A single tryptophan stands out on one helical face of the ESAT-6-like protein from Nocardioides, the only aromatic side chain in a site otherwise made of charged, small and aliphatic residues. The binder here is an antibody Fv aimed at that face. Every structure and change in binding described below is a computational prediction, not an experimental observation.

Target sequence: MTIALDHTAFDTGVSDVRTASLDLDERRRRLDRDVTGLLDGAWTGAAATAFGKAWTEWCEGADEAIAALAGMAELLEAAHDGLVRQDDASVDRTTRLAARLGGLG

Starting antibody: VH: EVQLQQSGPELVKPGASVKISCKTSGYTFISYGMYWVKQSLGKSLEWIGGNYPLSGSTTYKQFFKGKATLTVDKSSSTAYMELRSLTSEDSAVYYCARGLGYGSQFFAFWGQGTSVTVSS VL: DIVMTQSQKFMSTSVGDRVSVTCKSSQNPLYFLAWYQQKPGQSPKALIYSVSRRYSGVPDHFTGSGSGTDFTLTISNVQSADLAEYFCQQGFGETATFGGGTKLEIK

Co-folded model of the target and the binder:
């Protein structure tokens, strides 16, 4: 069985996941500023209460998505770095990788 | 279990600097912002700022710009705060705290605190 | 920054009583409102987020409520273990601010 790892395509995939997390973070921050500007303390009543609750829930969801994407990019990068070292190293390659992977847990 | 373990108490002279560590475990370090809070004896909690390992950005309350420097070391899952040019007004307990979510300023998890005492 | 005001610095009560700790913000924090408990010699402990949501492990005799700019932490059936200082906190936007704290004393 031949395994053909396209290191460029793998690196692009990791970069794309990381970029997605950064883009969502930026959009969340931009929306925070827009919502702050919209509300400036003047909006009250039942509609404002309902919006505030929904906005908080949306922020929680966005934060979860950012965390998941960031975590995935980190895990993929670590896995790719390990594979590159396996391809290049002939002596001692497993000791450092095993220590790092064992520390991740 | 999420844990935030801070470095031990510091007794320092005026004008010196101190660097407090906050070593984390039980979660993916870069997936959450890390915040720092000051509590002087008998006073309320003061938000100092936050460090966001994903973007590399750092936010400071205006008063603490120039006093505090927030950094992270991703390889050790450790956040740091350096306080410089210490005076007696910097004597306080300093906490690290992790948000409930990445950008959340709901401080769900707190370190045990690091006491800094500045005396002649 | 949004200013958080806890008008009562101290409150005295008895075991079994119901007490309400109040907090007023200078602007509507849009449900980015939290409560923390700090027992003597300890770090703050998260109690309530999003106005009324309890963290896991927080007893149900702690209840958060409020809207707009006025918020309340209610402690029903006060127990001796509730001897602590209570802080409200807003986290809307890029900065966070805490109230001045309310120390609950048990008679």
């Amino acid at each position: 069985m031949t395994i053909a790892l396209d290191h460029t395509a793998f690196d692009t995939g990791v970069s794309d996941v990381r970029t997605a997390s950064l883009d969502l973070d930026e959009r969340r921050r931009r929306l925070d500023r827009d919502v702050t500007g919209l509300l400036d303390g003047a909006w009250t009543g039942a509609a404002a209460t309902a919006f505030g609750k929904a906005w908080t829930e949306w922020c929680e969801g966005a934060d979860e998505a950012i965390a998941a994407l960031a975590g995935m990019a980190e895990l993929l990068e670590a896995a790719h770095d390990g594979l590159v070292r396996q391809d290049d190293a002939s002596v001692d390659r497993t000791t450092r990788l095993a220590a790092r992977l064992g520390g991740l847990g | 279990e999420v844990q935030l373990q801070q470095s031990g108490p510091e007794l320092v002279k005026p004008g010196a600097s101190v660097k407090i560590s906050c070593k984390t475990s039980g979660y993916t370090f870069i997936s959450y912002g890390m915040y720092w809070v000051k509590q002087s004896l008998g006073k309320s909690l003061e938000w100092i700022g936050g460090n966001y390992p994903l973007s590399g950005s750092t936010t400071y309350k205006q008063f603490f710009k120039g006093k505090a420097t927030l950094t992270v070391d991703k390889s050790s899952s450790t956040a740091y705060m350096e306080l410089r040019s210490l005076t007696s007004e910097d004597s306080a307990v300093y906490y690290c705290a992790r948000g409930l979510g990445y950008g959340s300023q709901f401080f769900a998890f707190w370190g045990q605190g690091t006491s800094v005492t500045v005396s002649s | 920054d949004i200013v958080m005001t806890q008008s009562q610095k101290f409150m005295s009560t008895s075991v079994g009583d119901r007490v309400s700790v109040t907090c007023k913000s200078s602007q509507n924090p849009l449900y980015f409102l939290a409560w923390y408990q700090q027992k003597p010699g300890q770090s703050p402990k998260a109690l309530i987020y999003s106005v009324s949501r309890r963290y896991s492990g927080v007893p149900d005799h702690f209840t958060g409520s409020g809207s707009g700019t006025d918020f309340t932490l209610t402690i029903s059936n006060v127990q001796s273990a509730d001897l602590a200082e209570y802080f409200c906190q807003q986290g809307f936007g890029e900065t966070a601010t805490f109230g001045g704290g309310t120390k609950l004393e048990i008679k």

Residues are numbered sequentially along each chain, not by an antibody convention. Those without a chain label belong to the target. Each variant is built on and compared with the incumbent, the best design so far.

## Variant 1: CDR-H2 and CDR-L2

With heavy-chain S55R and light-chain R53K, predicted affinity is higher. Heavy-chain Ser55 only grazes Leu22 and Asp25, whereas the longer, positive arginine forms a salt bridge with Asp25 and lies against Arg29, despite their like charges. Light-chain Lys53 preserves the arginine's salt bridge to Glu60.

Elsewhere, CDR-H1 gains packing, while heavy-chain Gly103 and light-chain Leu30 lose backbone hydrogen bonds. The new bridge plausibly drives the gain, though neither swap is tested alone. Both carry forward.

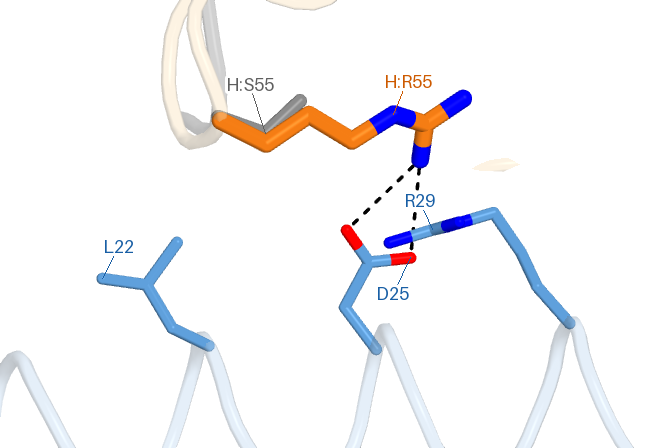
Heavy-chain S55R is shown near Leu22, Asp25 and Arg29, with the old side chain gray, the new one orange and target residues blue. Each close-up shows one of several predicted models, with close polar atoms joined by dashes; the description keeps to bonds found in a majority of the models.

## Variant 2: CDR-H2, CDR-L1 and CDR-L2

Heavy-chain R55F with light-chain Y31M and K53N is predicted to diminish binding greatly. The model cannot place this variant reliably, so only the old contacts offer clues. Neutral replacements cannot keep the salt bridges to Asp25 and Glu60, and methionine lacks the flat ring that light-chain Tyr31 lays over Gly52, Lys53 and Thr56. The incumbent stays.

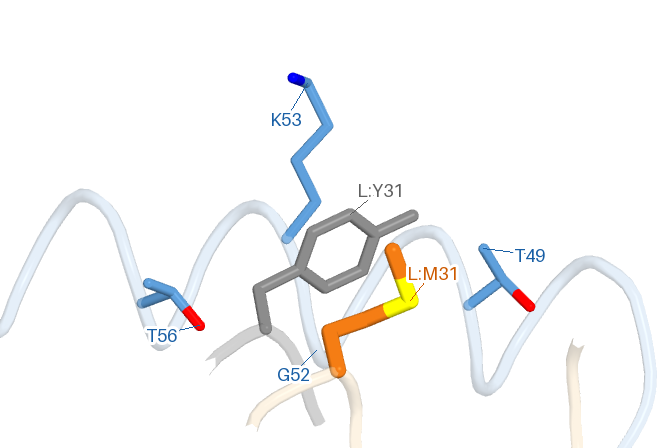
Light-chain Y31M is shown with Thr49, Gly52, Lys53 and Thr56.

## Variant 3: Light-chain aromatics

The modelled interaction gets weaker with light-chain Y31V and F32L in CDR-L1 and F92M in CDR-L3. Light-chain Tyr31 covers Gly52, Lys53 and Thr56, and its neighbor Phe32 covers Trp55, Thr56 and Cys59. Valine and leucine reach only Thr56. Light-chain Met92 has no steady contact where phenylalanine meets Thr36.

The replacements are all hydrophobic, which suggests that this surface needs the breadth of a ring as well as nonpolar character. The swaps are dropped.

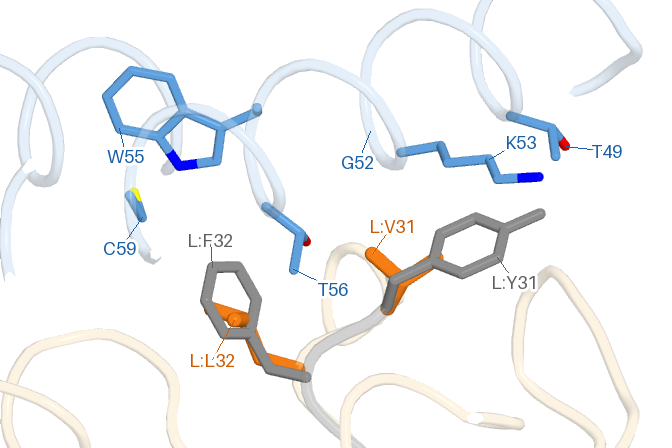
Light-chain Y31V and F32L are shown against Thr49, Gly52, Lys53, Trp55, Thr56 and Cys59.

## Variant 4: CDR-H1 and CDR-H2

Heavy-chain S31I, Y32I and R55Y are expected to reduce affinity sharply, and no dependable pose emerges. In the incumbent, heavy-chain Ser31 hydrogen-bonds to the backbone of Ala67 and Gly71, while heavy-chain Tyr32 rests on Ala67. Branched isoleucines may fit poorly so close to the helix, and tyrosine cannot replace the charge facing Asp25. None is kept.

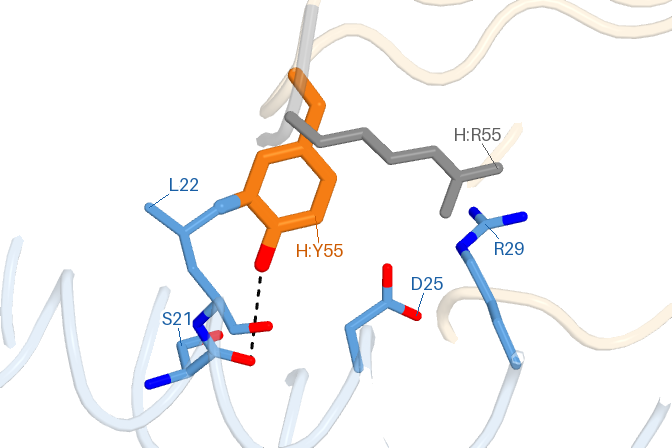
Heavy-chain R55Y is shown beside Ser21, Leu22, Asp25 and Arg29.

## Variant 5: CDR-H2, CDR-H3 and CDR-L1

For heavy-chain L54F and G103E plus light-chain Y31N, predicted affinity is far lower. The binding geometry becomes uncertain, leaving several suspects. Phenylalanine may crowd the spot that heavy-chain Leu54 fills among Ser21, Leu22 and Ala70. Glutamate brings negative charge to a position that skims Asp63, and asparagine gives up the light-chain tyrosine's ring. The incumbent holds.

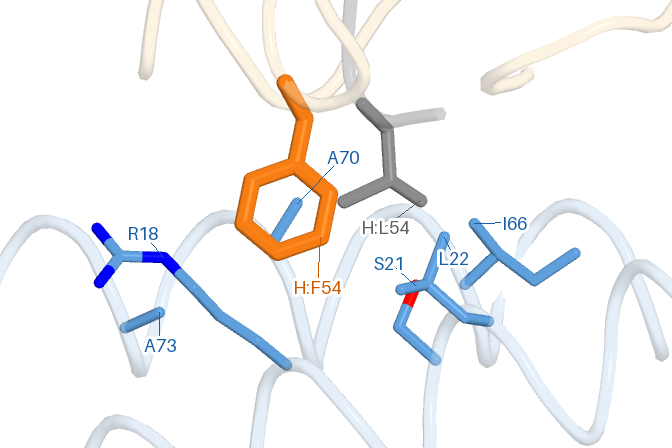
Heavy-chain L54F is shown among Arg18, Ser21, Leu22, Ile66, Ala70 and Ala73.

## Variant 6: Two valines and a proline

Combining heavy-chain L54V and G101P with light-chain Y31V makes the modelled interaction much weaker, with no trustworthy pose. Valine may fall short of the leucine's partners Ser21, Leu22 and Ala70, and proline restricts CDR-H3 where glycine brushes Asp63. Light-chain Y31V still allows a pose in variant 3, hinting that the heavy-chain swaps add to the damage. All are set aside.

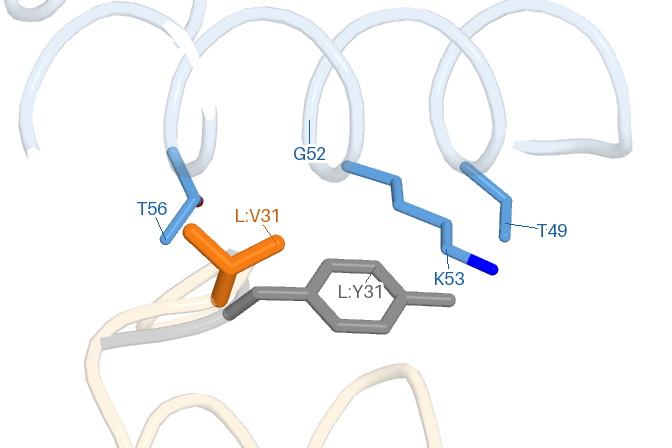
Light-chain Y31V is shown near Thr49, Gly52, Lys53 and Thr56, with the variant laid onto the earlier design's pose.

## Variant 7: CDR-H1, CDR-H3 and CDR-L1

Heavy-chain I30M and Y102F, together with light-chain L30N, are predicted to diminish binding substantially. Heavy-chain Ile30 ordinarily touches Glu74, and heavy-chain Tyr102 spans Asp25, Asp63, Ile66 and Ala67. Light-chain Leu30 gives Leu39 and Gly52 a nonpolar partner that asparagine would not.

The heavy-chain swaps look mild, the second removing only a hydroxyl, yet the model finds no convincing placement. The contacts do not identify the cause, and the incumbent remains.

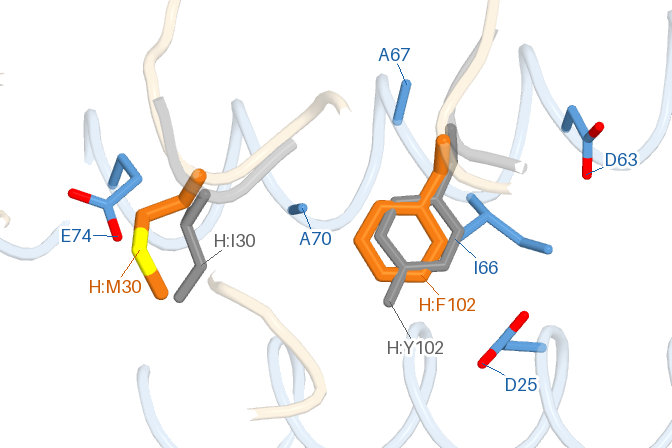
Heavy-chain Y102F and I30M are shown with Asp25, Asp63, Ile66, Ala67, Ala70 and Glu74.

## Variant 8: Glutamine, lysine and phenylalanine

Predicted affinity is much lower after heavy-chain S31Q and Y102K and light-chain L30F, and the pose is again unresolved. Glutamine may be too long to reproduce the serine's hydrogen bonds to Ala67 and Gly71. Lysine could suit the nearby aspartates but offers Ile66 no ring, and phenylalanine adds bulk beside Leu39. The variant is discarded.

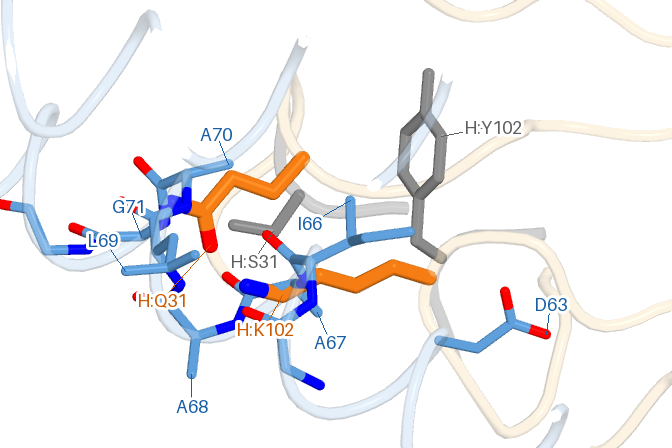
Heavy-chain Y102K and S31Q are shown along Asp63 and Ala65 through Met72, with the variant laid onto the earlier design's pose.

## Variant 9: Neighbors of Asp25 and Glu60

Heavy-chain R55Q with light-chain Y49H and S50H is expected to reduce affinity markedly. No reliable complex is available to inspect. Glutamine is polar but cannot form a salt bridge with Asp25. Light-chain Tyr49, in the framework, lightly touches Glu60, and light-chain Ser50, in CDR-L2, hydrogen-bonds to it. Two histidines, mostly uncharged at neutral pH, may disturb that arrangement. The incumbent is unchanged.

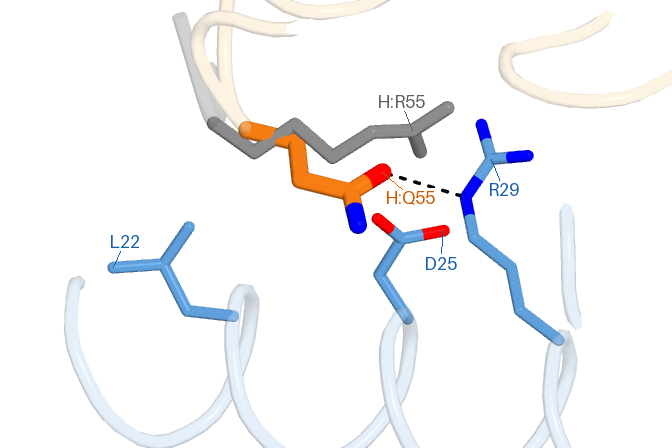
Heavy-chain R55Q is shown with Leu22, Asp25 and Arg29.

## Variant 10: CDR-H1 and CDR-H3

Heavy-chain T28I, G103R and A108P are predicted to boost binding. The isoleucine in CDR-H1 keeps threonine's contacts with Gly71 and Glu74 and adds the hydrophobic Leu75. In CDR-H3, where glycine hardly meets Asp63, arginine bridges to Asp25 and packs along Arg28 and Arg29, accepting a like charge nearby. Heavy-chain position 108 makes no steady contact before or after.

Heavy-chain Arg55 loses its packing against Arg29 but gains a hydrogen bond to the Leu22 backbone. Added packing and charge pairing may both contribute, and all three swaps enter the incumbent.

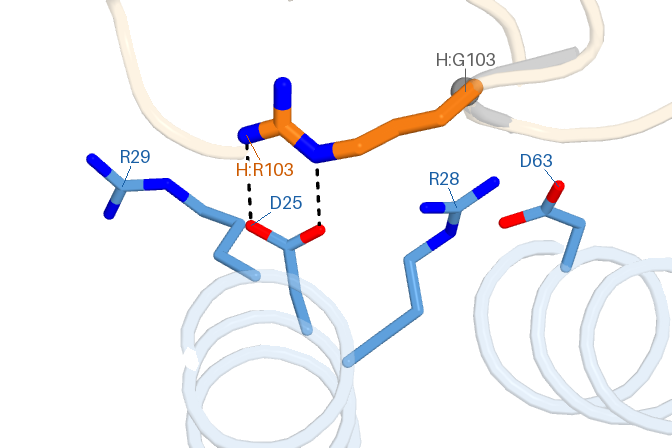
Heavy-chain G103R is shown with Asp25, Arg28, Arg29 and Asp63.

## Variant 11: A glycine and two rings

The modelled interaction gets far weaker with heavy-chain L54G and R103Y and light-chain Y31F, and its geometry cannot be trusted. Glycine removes the side chain touching Ser21, Leu22 and Ala70, while tyrosine forfeits a salt bridge to Asp25. The light-chain swap retains the ring that covers Thr49, Gly52, Lys53 and Thr56, so it may matter least. The swaps are not retained.

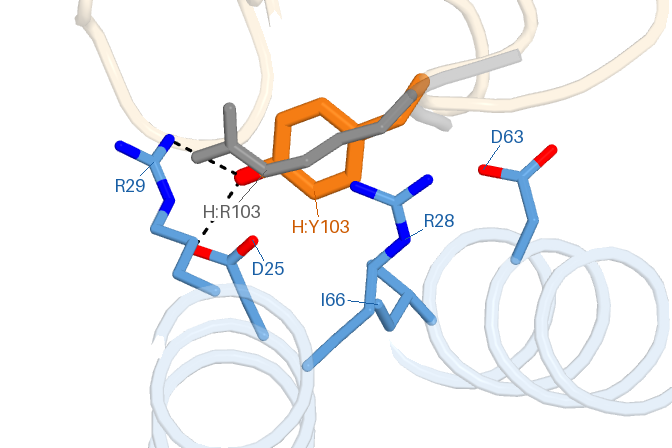
Heavy-chain R103Y is shown beside Asp25, Arg28, Arg29, Asp63 and Ile66.

## Variant 12: CDR-H3 and CDR-L1

Heavy-chain L100R and Q105L with light-chain L30H are expected to enhance affinity. Heavy-chain Leu100 has no steady partner, but arginine there forms salt bridges with Glu60 and Glu64, acids one helical turn apart. Heavy-chain position 105 has no lasting contact in either form.

Light-chain His30 stays against Leu39 and hydrogen-bonds to its backbone, giving up leucine's contacts with Gly52 and Thr56. Light-chain Lys53 also gains a bridge to Glu57. Better matching of this acidic stripe is a likely explanation, and this variant becomes the incumbent.

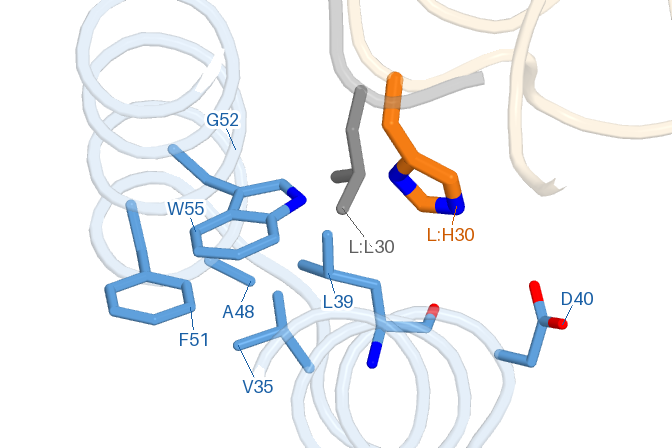
Light-chain L30H is shown among Val35, Leu39, Asp40, Ala48, Phe51, Gly52 and Trp55.

## Variant 13: CDR-H2, CDR-H3 and CDR-L1

With heavy-chain R55F and R103D and light-chain F32A, predicted affinity is far lower. The pose shifts, and both salt bridges to Asp25 disappear. Heavy-chain Phe55 merely touches Leu22. Heavy-chain Asp103 pairs with Arg28 and Arg29 but sits near the like charges of Asp25 and Asp63.

Light-chain Ala32 loses the ring's hold on Trp55, Thr56 and Cys59, and light-chain His30 leaves Leu39. The new bridges and added CDR-H3 backbone hydrogen bonds apparently cannot compensate, so the incumbent stands.

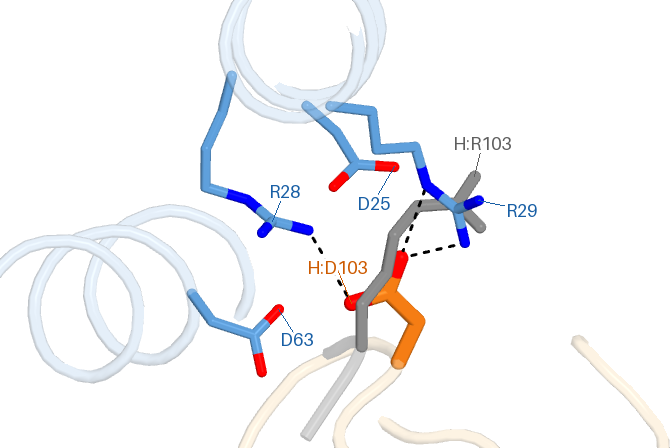
Heavy-chain R103D is shown with Asp25, Arg28, Arg29 and Asp63.

## Variant 14: Within CDR-H3

Heavy-chain G101P and R103L make the modelled interaction much weaker. Proline presses against Asp63, which glycine only skims. Leucine finds Arg28, Asp32 and Cys59 but cannot keep arginine's bridge to Asp25.

As the antibody shifts, heavy-chain Arg100 loses Glu64, heavy-chain Tyr102 loses Asp25 and heavy-chain Leu54 loses Ser21. Lost charge, a stiffer loop or both could be responsible. Neither swap carries forward.

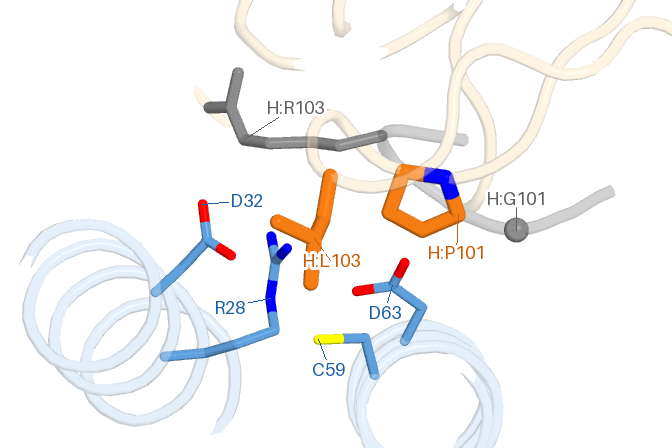
Heavy-chain R103L and G101P are shown near Arg28, Asp32, Cys59 and Asp63, with the old binder laid onto the new pose.

## Variant 15: CDR-H1 and CDR-H3

Heavy-chain I30V, S31R and Y102L are predicted to diminish binding greatly. Valine keeps Glu74 and adds Ala70. Arginine retains serine's hydrogen bond to the Ala67 backbone, but only packs against Gly71 and finds no salt bridge. Leucine still touches Asp25 and Ile66 without tyrosine's backbone hydrogen bond to Asp63, although heavy-chain Ser104 gains one. Heavy-chain Tyr32 slips off Ala67.

These modest changes do not fully explain so large a drop. The incumbent stays.

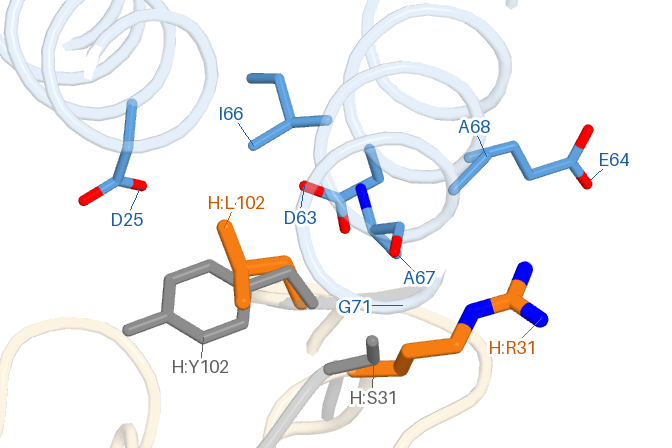
Heavy-chain S31R and Y102L are shown with Asp25, Asp63, Glu64, Ile66, Ala67, Ala68 and Gly71.

## Variant 16: The light chain near Glu60

Light-chain F32L, Y49K and S50R are expected to reduce affinity. Lysine and arginine both form salt bridges with Glu60, where tyrosine offers packing and serine a hydrogen bond, and the arginine also touches Thr56 and Glu57. Leucine again keeps Thr56 but loses Trp55 and Cys59.

The pose moves: heavy-chain Arg100 gains a bridge to Asp63, while other heavy-chain contacts with Ser21, Leu22 and Asp25 are lost. Glu60 already has two positive partners, so more may not repay the missing ring and altered fit. The swaps are dropped.

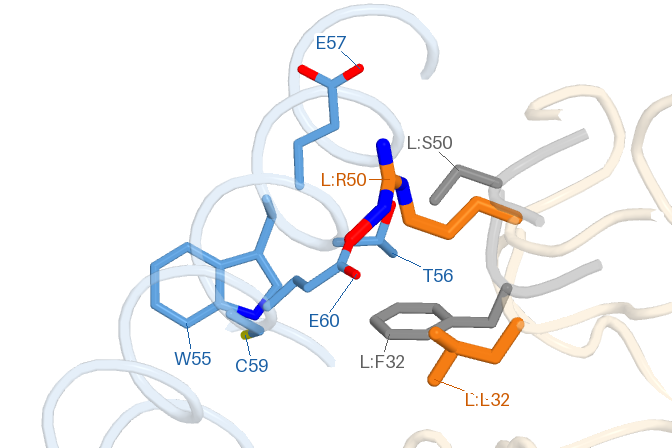
Light-chain S50R and F32L are shown against Trp55, Thr56, Glu57, Cys59 and Glu60.

## The resulting design

The best design is variant 12, with a confidently modelled interface and far higher predicted affinity than the start. It carries heavy-chain T28I, S55R, L100R, G103R, Q105L and A108P, and light-chain L30H and R53K.

Final antibody: VH: EVQLQQSGPELVKPGASVKISCKTSGYIFISYGMYWVKQSLGKSLEWIGGNYPLRGSTTYKQFFKGKATLTVDKSSSTAYMELRSLTSEDSAVYYCARGRGYRSLFFPFWGQGTSVTVSS VL: DIVMTQSQKFMSTSVGDRVSVTCKSSQNPHYFLAWYQQKPGQSPKALIYSVSKRYSGVPDHFTGSGSGTDFTLTISNVQSADLAEYFCQQGFGETATFGGGTKLEIK

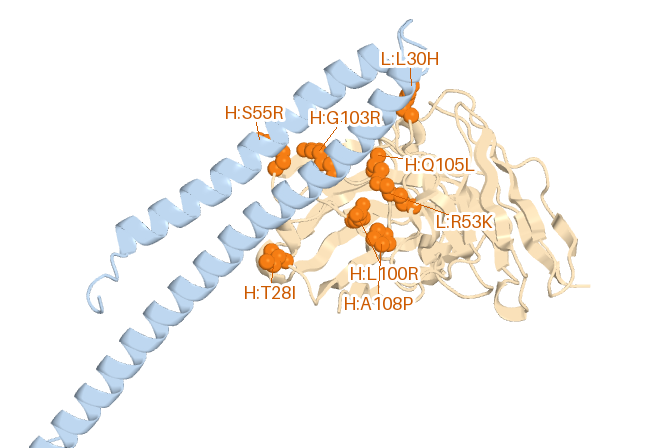
The whole final complex is shown with the target pale blue, the binder pale orange and side chains that differ from the start as orange spheres.

## What this target wants

Because swaps always come in groups, preferences at single positions are inferences. The predictions favor long, positive side chains facing the acids: arginines at heavy-chain 55 and 103 for Asp25, arginine at heavy-chain 100 for Glu60 and Glu64, and lysine at light-chain 53 for Glu57 and Glu60.

They also favor keeping aromatic rings at light-chain 31, 32 and 92, over the surface around Thr56, Trp55 and Thr36, and tyrosine at heavy-chain 102 against Ile66. Medium-sized hydrophobic residues suit heavy-chain 54 by Leu22 and heavy-chain 28 by Leu75. A small serine at heavy-chain 31 and histidine at light-chain 30 supply hydrogen bonds to the target's backbone.

The predictions argue against neutral or acidic replacements for the arginines facing Asp25, shrinking the aromatics, enlarging heavy-chain Ser31 or putting proline at heavy-chain 101. Extra positive charge appears most useful where it reaches an acid while leaving the surrounding packing intact.